# Mutations in an antibody Fv directed at an Austropuccinia psidii DUF4219 protein

The target is a DUF4219 domain-containing protein from the myrtle rust fungus Austropuccinia psidii MF-1, and the sequence used may represent just one domain of it. The site is mostly helical, with loops between the helices and a contribution from the N-terminus. All structures and binding effects described here are computed predictions and may be mistaken.

Target sequence: MLEKSTETKELNIPTLDGSNYSQWHIRMKIHLQSKDLLDVCEKPLSEDANTTAASKWKKASHEAINIIISRISDRVFLEVVNPTTTEKADLLWSKIKNQYASV

Starting Fv: VH: QVQLVQSGAEVKKPGASVKLSCKASGFPRKNYFISWVRQAPGQGLEWMGEIFLLFKETNYAQKFQGRVTITADTSTSTAYMELSSLRSEDTAVYYCARAPFMIFGGPSFLRSGGFDSWGQGTLVTVSS VL: DIQMTQSPSSLSASVGDKVTITCHASQGIDDALAWYQQKPGKAPKPLIYAADTLESGVPSRFSGGGSGADYTLTISSLQPEDFATYYCQQYYSTPYTFGQGTKVEIK

Residues are numbered sequentially along each chain, not by an antibody numbering scheme. Each variant is made from the best design so far, called the reference, and compared with it.

In the starting model, heavy-chain CDR-H1 lies against target S70 to D74, and CDR-H2 covers target F77 and L78. CDR-H3 stretches from target H62, N66 and I69 across to V81, N82, P83, T86 and E87. The light chain meets target M1 and K4.

## CDR-H3 and its neighbouring loops

Heavy-chain F52M and F101W, together with light-chain S56T, rank far worse than the starting design. Both phenylalanines rest against target F77, and F101 also reaches I69 and V81, whereas light-chain S56 only grazes target K4. The variant cannot be placed reliably on the target. Removing one ring and enlarging another may spoil the fit around F77, although the effects cannot be separated.

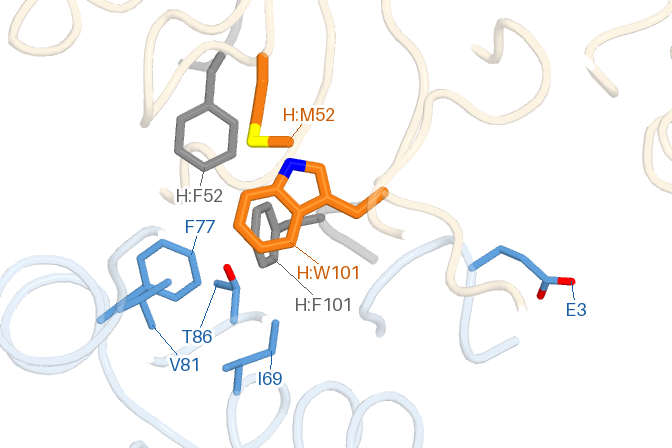
Heavy-chain F101W and F52M near target I69, F77 and V81, with old side chains in gray, new ones in orange and target residues in blue. Throughout, dashed lines are the polar contacts of just the one model drawn; the text goes by what most predictions agree on, which may be fewer bonds.

With heavy-chain F109M alone, predicted affinity is lower. The phenylalanine spans target V81, N82, P83 and T86, but methionine retains only N82 and P83. Elsewhere, heavy-chain R29 loses its salt bridge with target E3, and heavy-chain F55 leaves target F77. The loss may therefore reflect a wider disturbance as well as reduced local coverage.

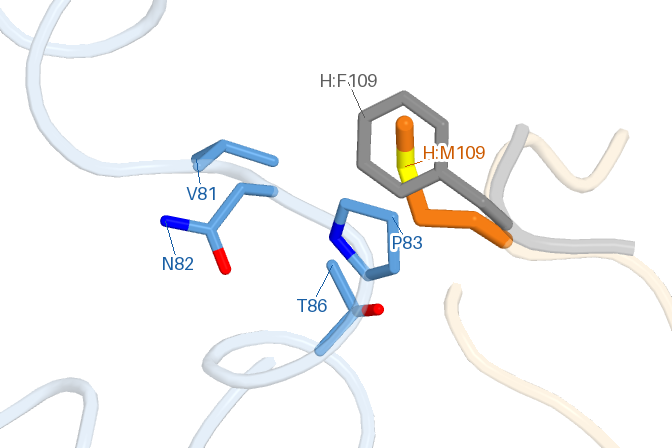
Heavy-chain F109M beside target V81, N82, P83 and T86.

A variant combining heavy-chain R29I, I103V and R111I scores far below the reference. It removes the arginines that pair with target E3 and E87, the first of which also hydrogen-bonds to the backbone of target S70 and I72. It also shortens the side chain lying on target H62, N66 and T86. No dependable binding arrangement emerges, and any of these changes could be responsible.

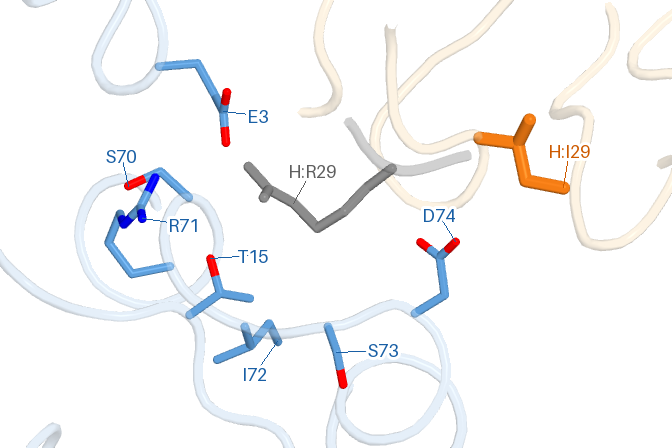
Heavy-chain R29I overlaid on the reference pose, with target E3 and S70 to D74.

Heavy-chain I103L comes out behind in the prediction. Isoleucine packs against target H62, N66 and T86, and its backbone hydrogen-bonds to N66. Leucine keeps T86 but otherwise touches only I65. The Fv shifts, and heavy-chain R29 loses target E3 and S73. Since the two residues are isomers, the position of the branch probably matters here.

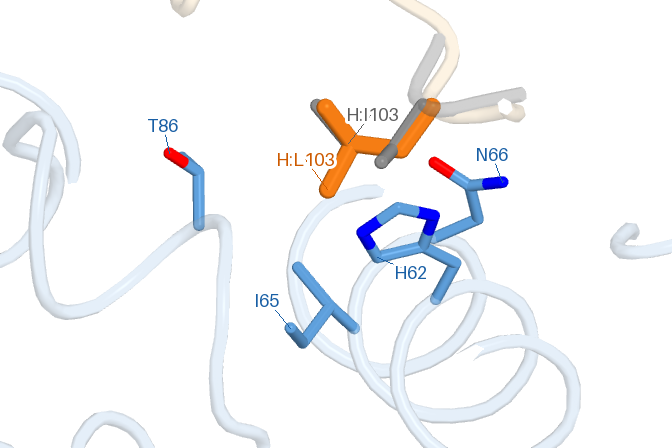
Heavy-chain I103L among target H62, I65, N66 and T86.

Heavy-chain F109L and R111F with light-chain S56R are expected to give a much weaker binder. The ring over target V81 to P83 becomes aliphatic, the partner of target E87 loses its charge, and an arginine replaces a serine close to target K4. The model finds no convincing placement. Less favorable electrostatics is one possible, unconfirmed cause.

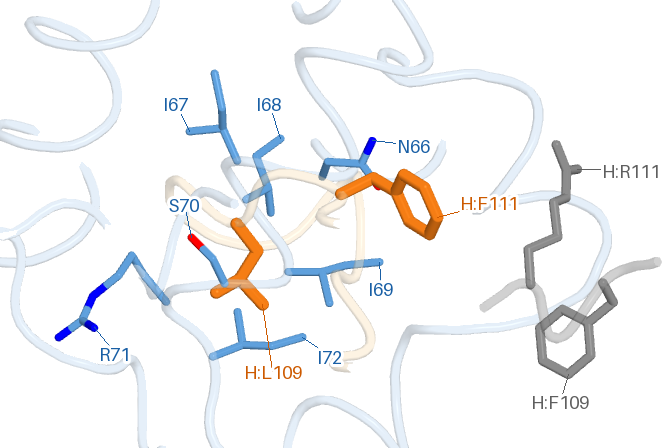
Heavy-chain F109L and R111F superimposed on the reference pose, with target N66 to I72.

## The face around target D74, F77 and L78

Predicted affinity is far lower for heavy-chain L54V, F101N and F104R together. In the reference, L54 covers target D74, F77 and L78, F101 lies on target I69, F77 and V81, and F104 merely brushes target H62. The variant's position is uncertain. Valine has less reach and asparagine is polar, so this largely hydrophobic face may be left poorly covered.

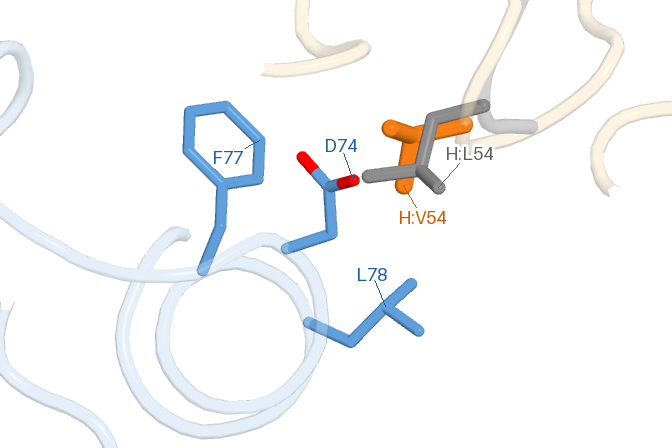
Heavy-chain L54V next to target D74, F77 and L78.

Heavy-chain F55Y ranks better and becomes the reference. Tyrosine sits on target F77 and L78 just as phenylalanine does, with no hydrogen bond to the target evident for its hydroxyl. The ring packing is preserved, but the contacts do not explain the gain.

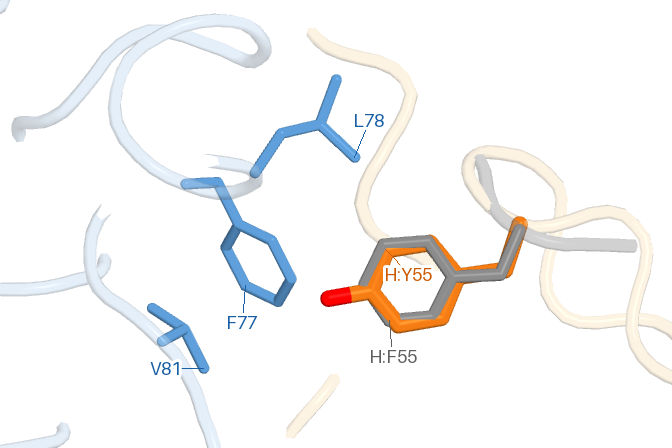
Heavy-chain F55Y with target F77, L78 and V81.

The combination of heavy-chain F52D, L54F and Y55L scores far below this new reference. All three original residues touch target F77, and the latter two also cover L78. The variant has no well-defined pose. A carboxylate is a poor partner for an aromatic patch, and exchanging ring and aliphatic side chains at the other positions may add to the mismatch.

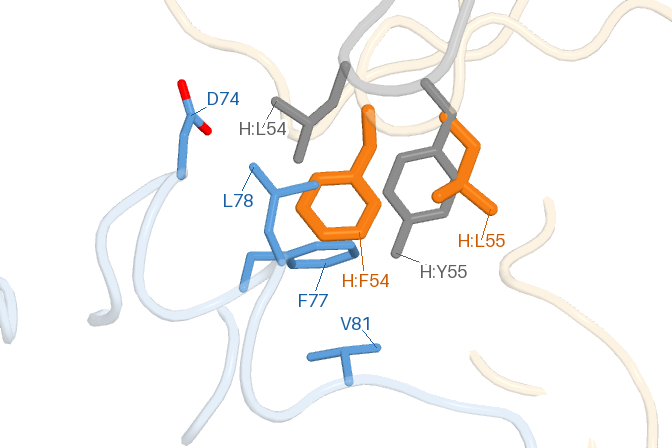
Heavy-chain L54F and Y55L overlaid on the reference pose, with target D74, F77, L78 and V81.

On its own, heavy-chain R29V is expected to make a far weaker binder. In the current reference, the arginine hydrogen-bonds to the backbone of target S70 and lies along S73 and D74, despite the like charge of target R71 nearby. With valine, the complex is no longer modelled with confidence. The E3 salt bridge is already absent from this reference, so the arginine's value probably lies in its reach and backbone hydrogen bonding.

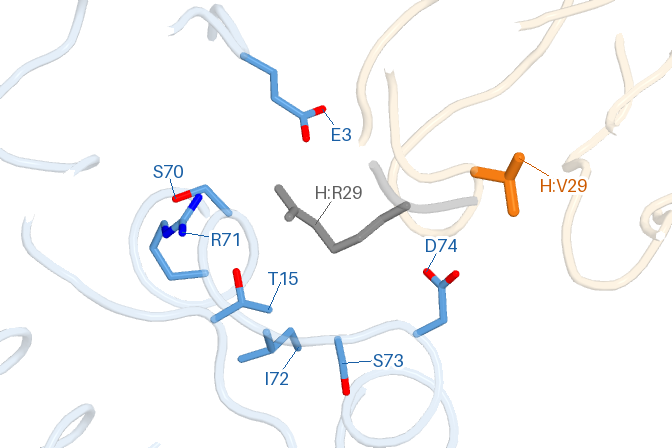
Heavy-chain R29V superimposed on the reference pose, near target S70 to D74.

Heavy-chain N31G paired with G105K ranks far worse. N31 rests on target F77, while G105 lies just within reach of target H62. No trustworthy pose results. Glycine removes the side chain facing F77 and lysine may restrict the CDR-H3 backbone, but neither effect is isolated.

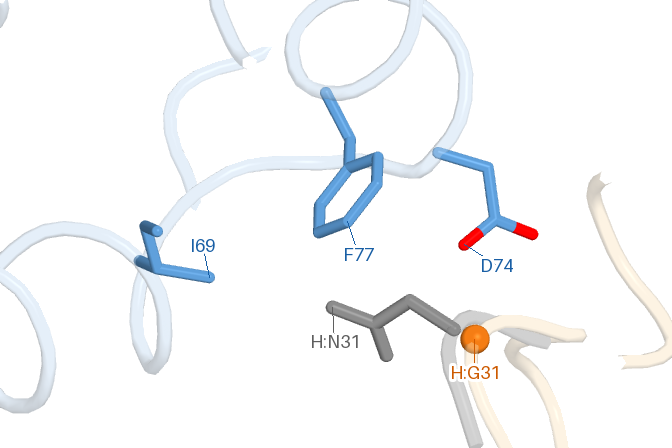
Heavy-chain N31G beside target I69, D74 and F77.

Heavy-chain L53P, Y55K and M102N together come out behind in the prediction. Lysine keeps target L78 but gives up F77, and asparagine loses methionine's faint contact with target N66. Position 53 makes no lasting contact in either form, though proline could reshape CDR-H2. The pose moves, and heavy-chain F101 loses target V81 and T86, suggesting poorer hydrophobic packing overall.

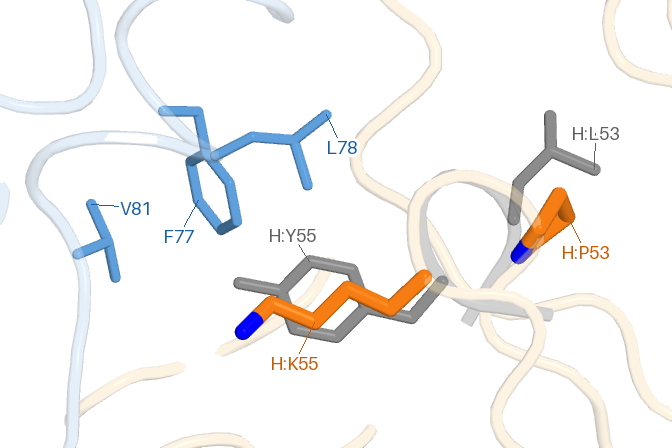
Heavy-chain Y55K and L53P near target F77, L78 and V81.

## The V81 to P83 loop and the target N-terminus

Heavy-chain F109P with light-chain Y49F leaves predicted affinity essentially unchanged, and the reference stands. Proline gives up the packing on target V81, N82, P83 and T86, while light-chain residue 49 skims target L2 in both forms. The contacts do not explain why this loss is tolerated when F109M is not, but a ring at heavy-chain position 109 is evidently not always required.

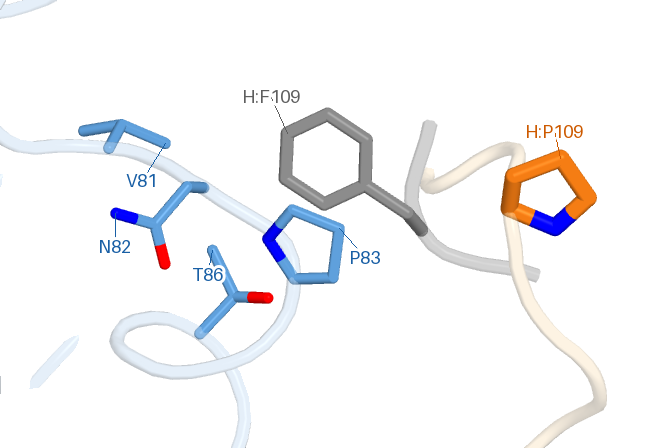
Heavy-chain F109P with target V81, N82, P83 and T86.

Heavy-chain P28Q and light-chain Y49P also score about level with the reference and are not retained. Neither residue at heavy-chain position 28 engages the target steadily, and the light-chain proline loses only a glancing contact with target L2. Both positions appear peripheral in this pose.

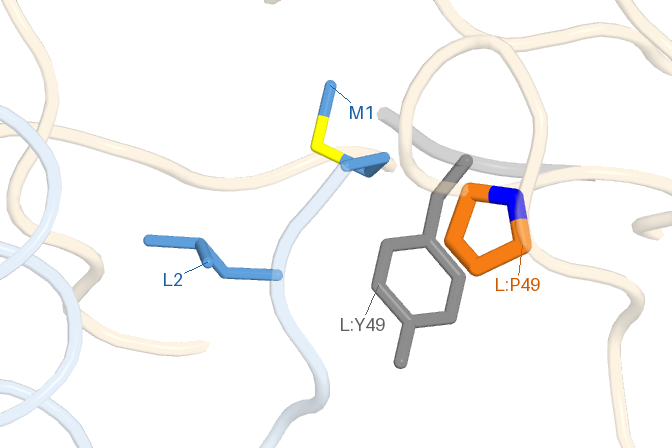
Light-chain Y49P beside target M1 and L2.

## CDR-H1 and the middle of CDR-H3

For heavy-chain N31I with light-chain L54F, predicted affinity is higher, and both mutations enter the reference. Isoleucine keeps the contact with target F77 and plausibly suits that ring better than a polar amide does. Heavy-chain R29 now packs on target S70, moves its hydrogen bond from the backbone of S70 to that of I69, and avoids target R71. Heavy-chain F101 loses target V81. Light-chain residue 54 makes no steady contact, but an indirect contribution cannot be excluded.

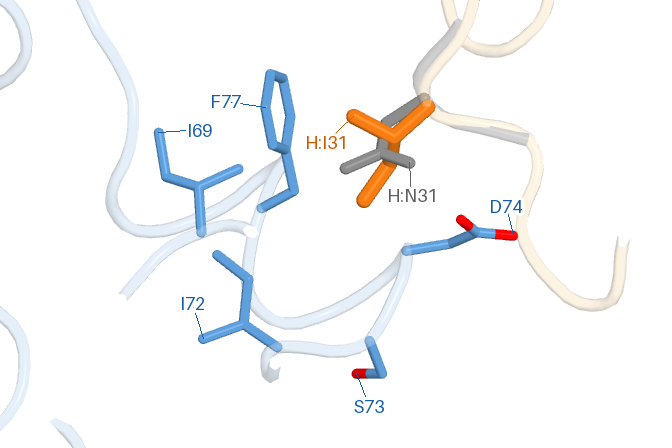
Heavy-chain N31I with target I69, I72, S73, D74 and F77.

Heavy-chain G105D ranks about the same and is not carried forward. Glycine only grazes target H62, and aspartate adds an equally marginal contact with target K58. Although the charges are complementary, no salt bridge appears, which may be why little changes.

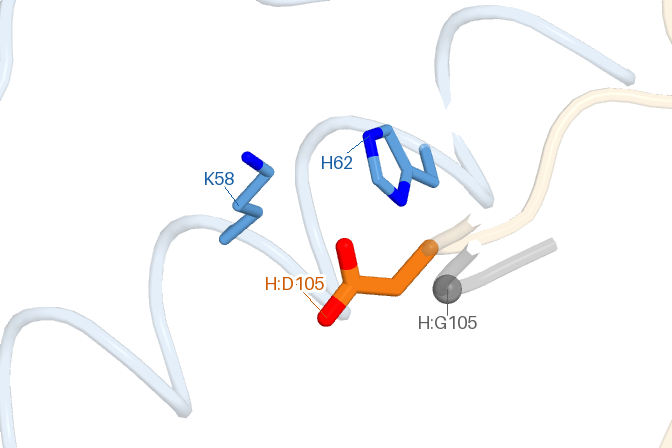
Heavy-chain G105D near target K58 and H62.

Heavy-chain R29P, Y55F and F109Y together come out far behind in the prediction. Proline forfeits the hydrogen bonds to the backbone of target I69 and I72 and the packing on S70, leaving a light touch on D74. F55 still covers target F77 and L78, while Y109 keeps target N82, P83 and T86 but loses V81. The pose shifts. Given the R29V result, the missing arginine is the likeliest cause.

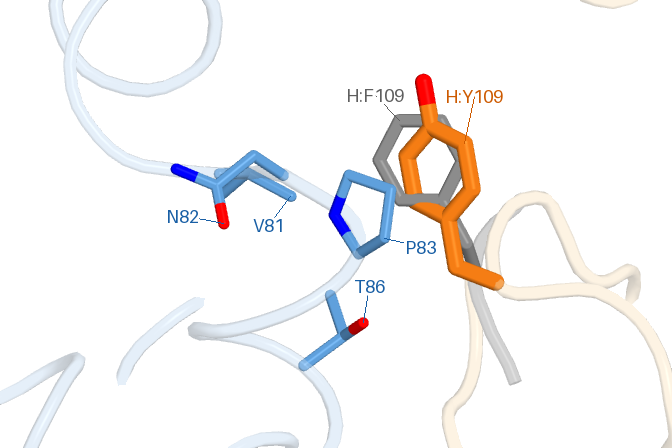
Heavy-chain F109Y beside target V81, N82, P83 and T86.

A variant with heavy-chain F104H, S108Q and F109Y is expected to be a stronger binder and becomes the reference. Here Y109 packs on target N82, P83 and T86 and hydrogen-bonds to the backbone of V81, which a phenylalanine side chain cannot do. H104 still only brushes target H62, and position 108 stays clear of the target. Heavy-chain R111 gains a hydrogen bond to target T86, and light-chain D30 forms a salt bridge with target K59. These polar contacts may explain the gain, which belongs to the mutations as a group.

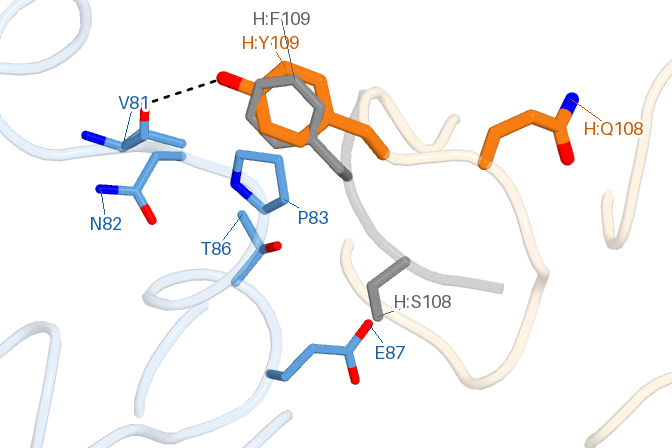
Heavy-chain F109Y and S108Q with target V81, N82, P83, T86 and E87.

Heavy-chain F27R with I31Y scores below the reference. Arginine loses the phenylalanine's slight contact with target E3. Tyrosine keeps target D74 and F77, adds packing on I72, and hydrogen-bonds to the backbone of I69 and I72. However, the pose shifts: heavy-chain R29 trades its bond to target I69 for one to S70 and returns close to R71. Heavy-chain F101 regains target V81, but heavy-chain R98 loses a salt bridge with target E3. The tyrosine may compete with R29 for the same backbone.

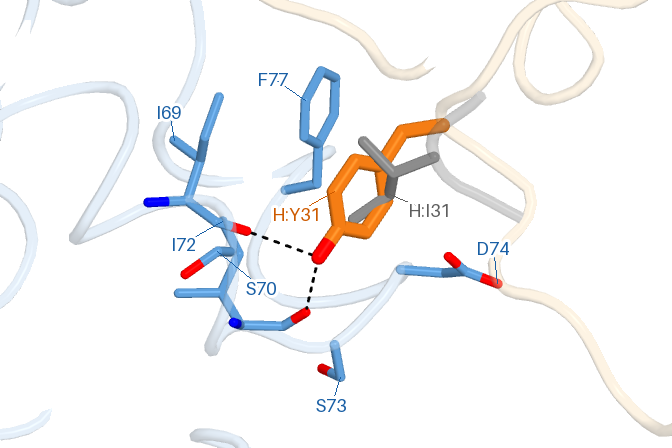
Heavy-chain I31Y among target I69, S70, I72, S73, D74 and F77.

## The resulting interface

The best design carries heavy-chain N31I, F55Y, F104H, S108Q and F109Y, plus light-chain L54F. It ranks far better than the starting Fv, and its interface is predicted with confidence.

Final Fv: VH: QVQLVQSGAEVKKPGASVKLSCKASGFPRKIYFISWVRQAPGQGLEWMGEIFLLYKETNYAQKFQGRVTITADTSTSTAYMELSSLRSEDTAVYYCARAPFMIHGGPQYLRSGGFDSWGQGTLVTVSS VL: DIQMTQSPSSLSASVGDKVTITCHASQGIDDALAWYQQKPGKAPKPLIYAADTFESGVPSRFSGGGSGADYTLTISSLQPEDFATYYCQQYYSTPYTFGQGTKVEIK

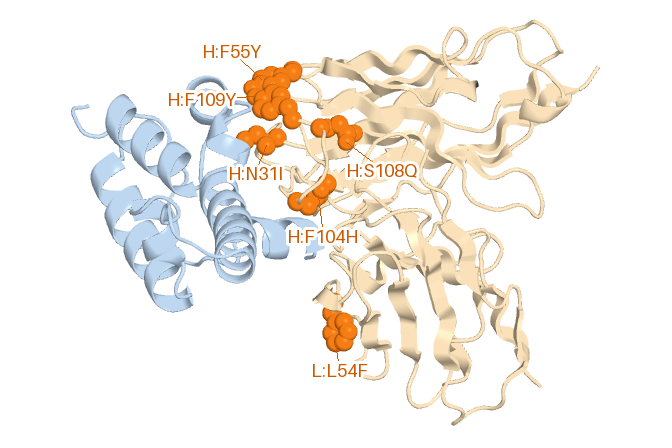
The final complex, with the target in pale blue, the binder in pale orange and side chains that differ from the start as orange spheres.

The predictions favor a hydrophobic cluster around target F77, built from heavy-chain I31, F52, L54, Y55 and F101 and extending to target I69 and L78. Tyrosine is preferred to phenylalanine at heavy-chain position 55. Beside this cluster, they favor heavy-chain R29, a long hydrogen-bond donor that reaches the backbone of target I69 and I72 while staying away from R71.

In CDR-H3, heavy-chain I103 is preferred to leucine against target H62, N66 and T86. Heavy-chain Y109 can both pack on the target's V81 to P83 loop and hydrogen-bond to it, although the evidence at that position is mixed. Complementary charges complete the modelled interface: heavy-chain R98 with target E3, heavy-chain R111 with target E87, and light-chain D30 with target K59.

The predictions argue against short nonpolar replacements for heavy-chain R29 and, less directly, against charged, polar or smaller side chains in the cluster around target F77. New contacts are also best avoided when they come at the cost of displacing established ones.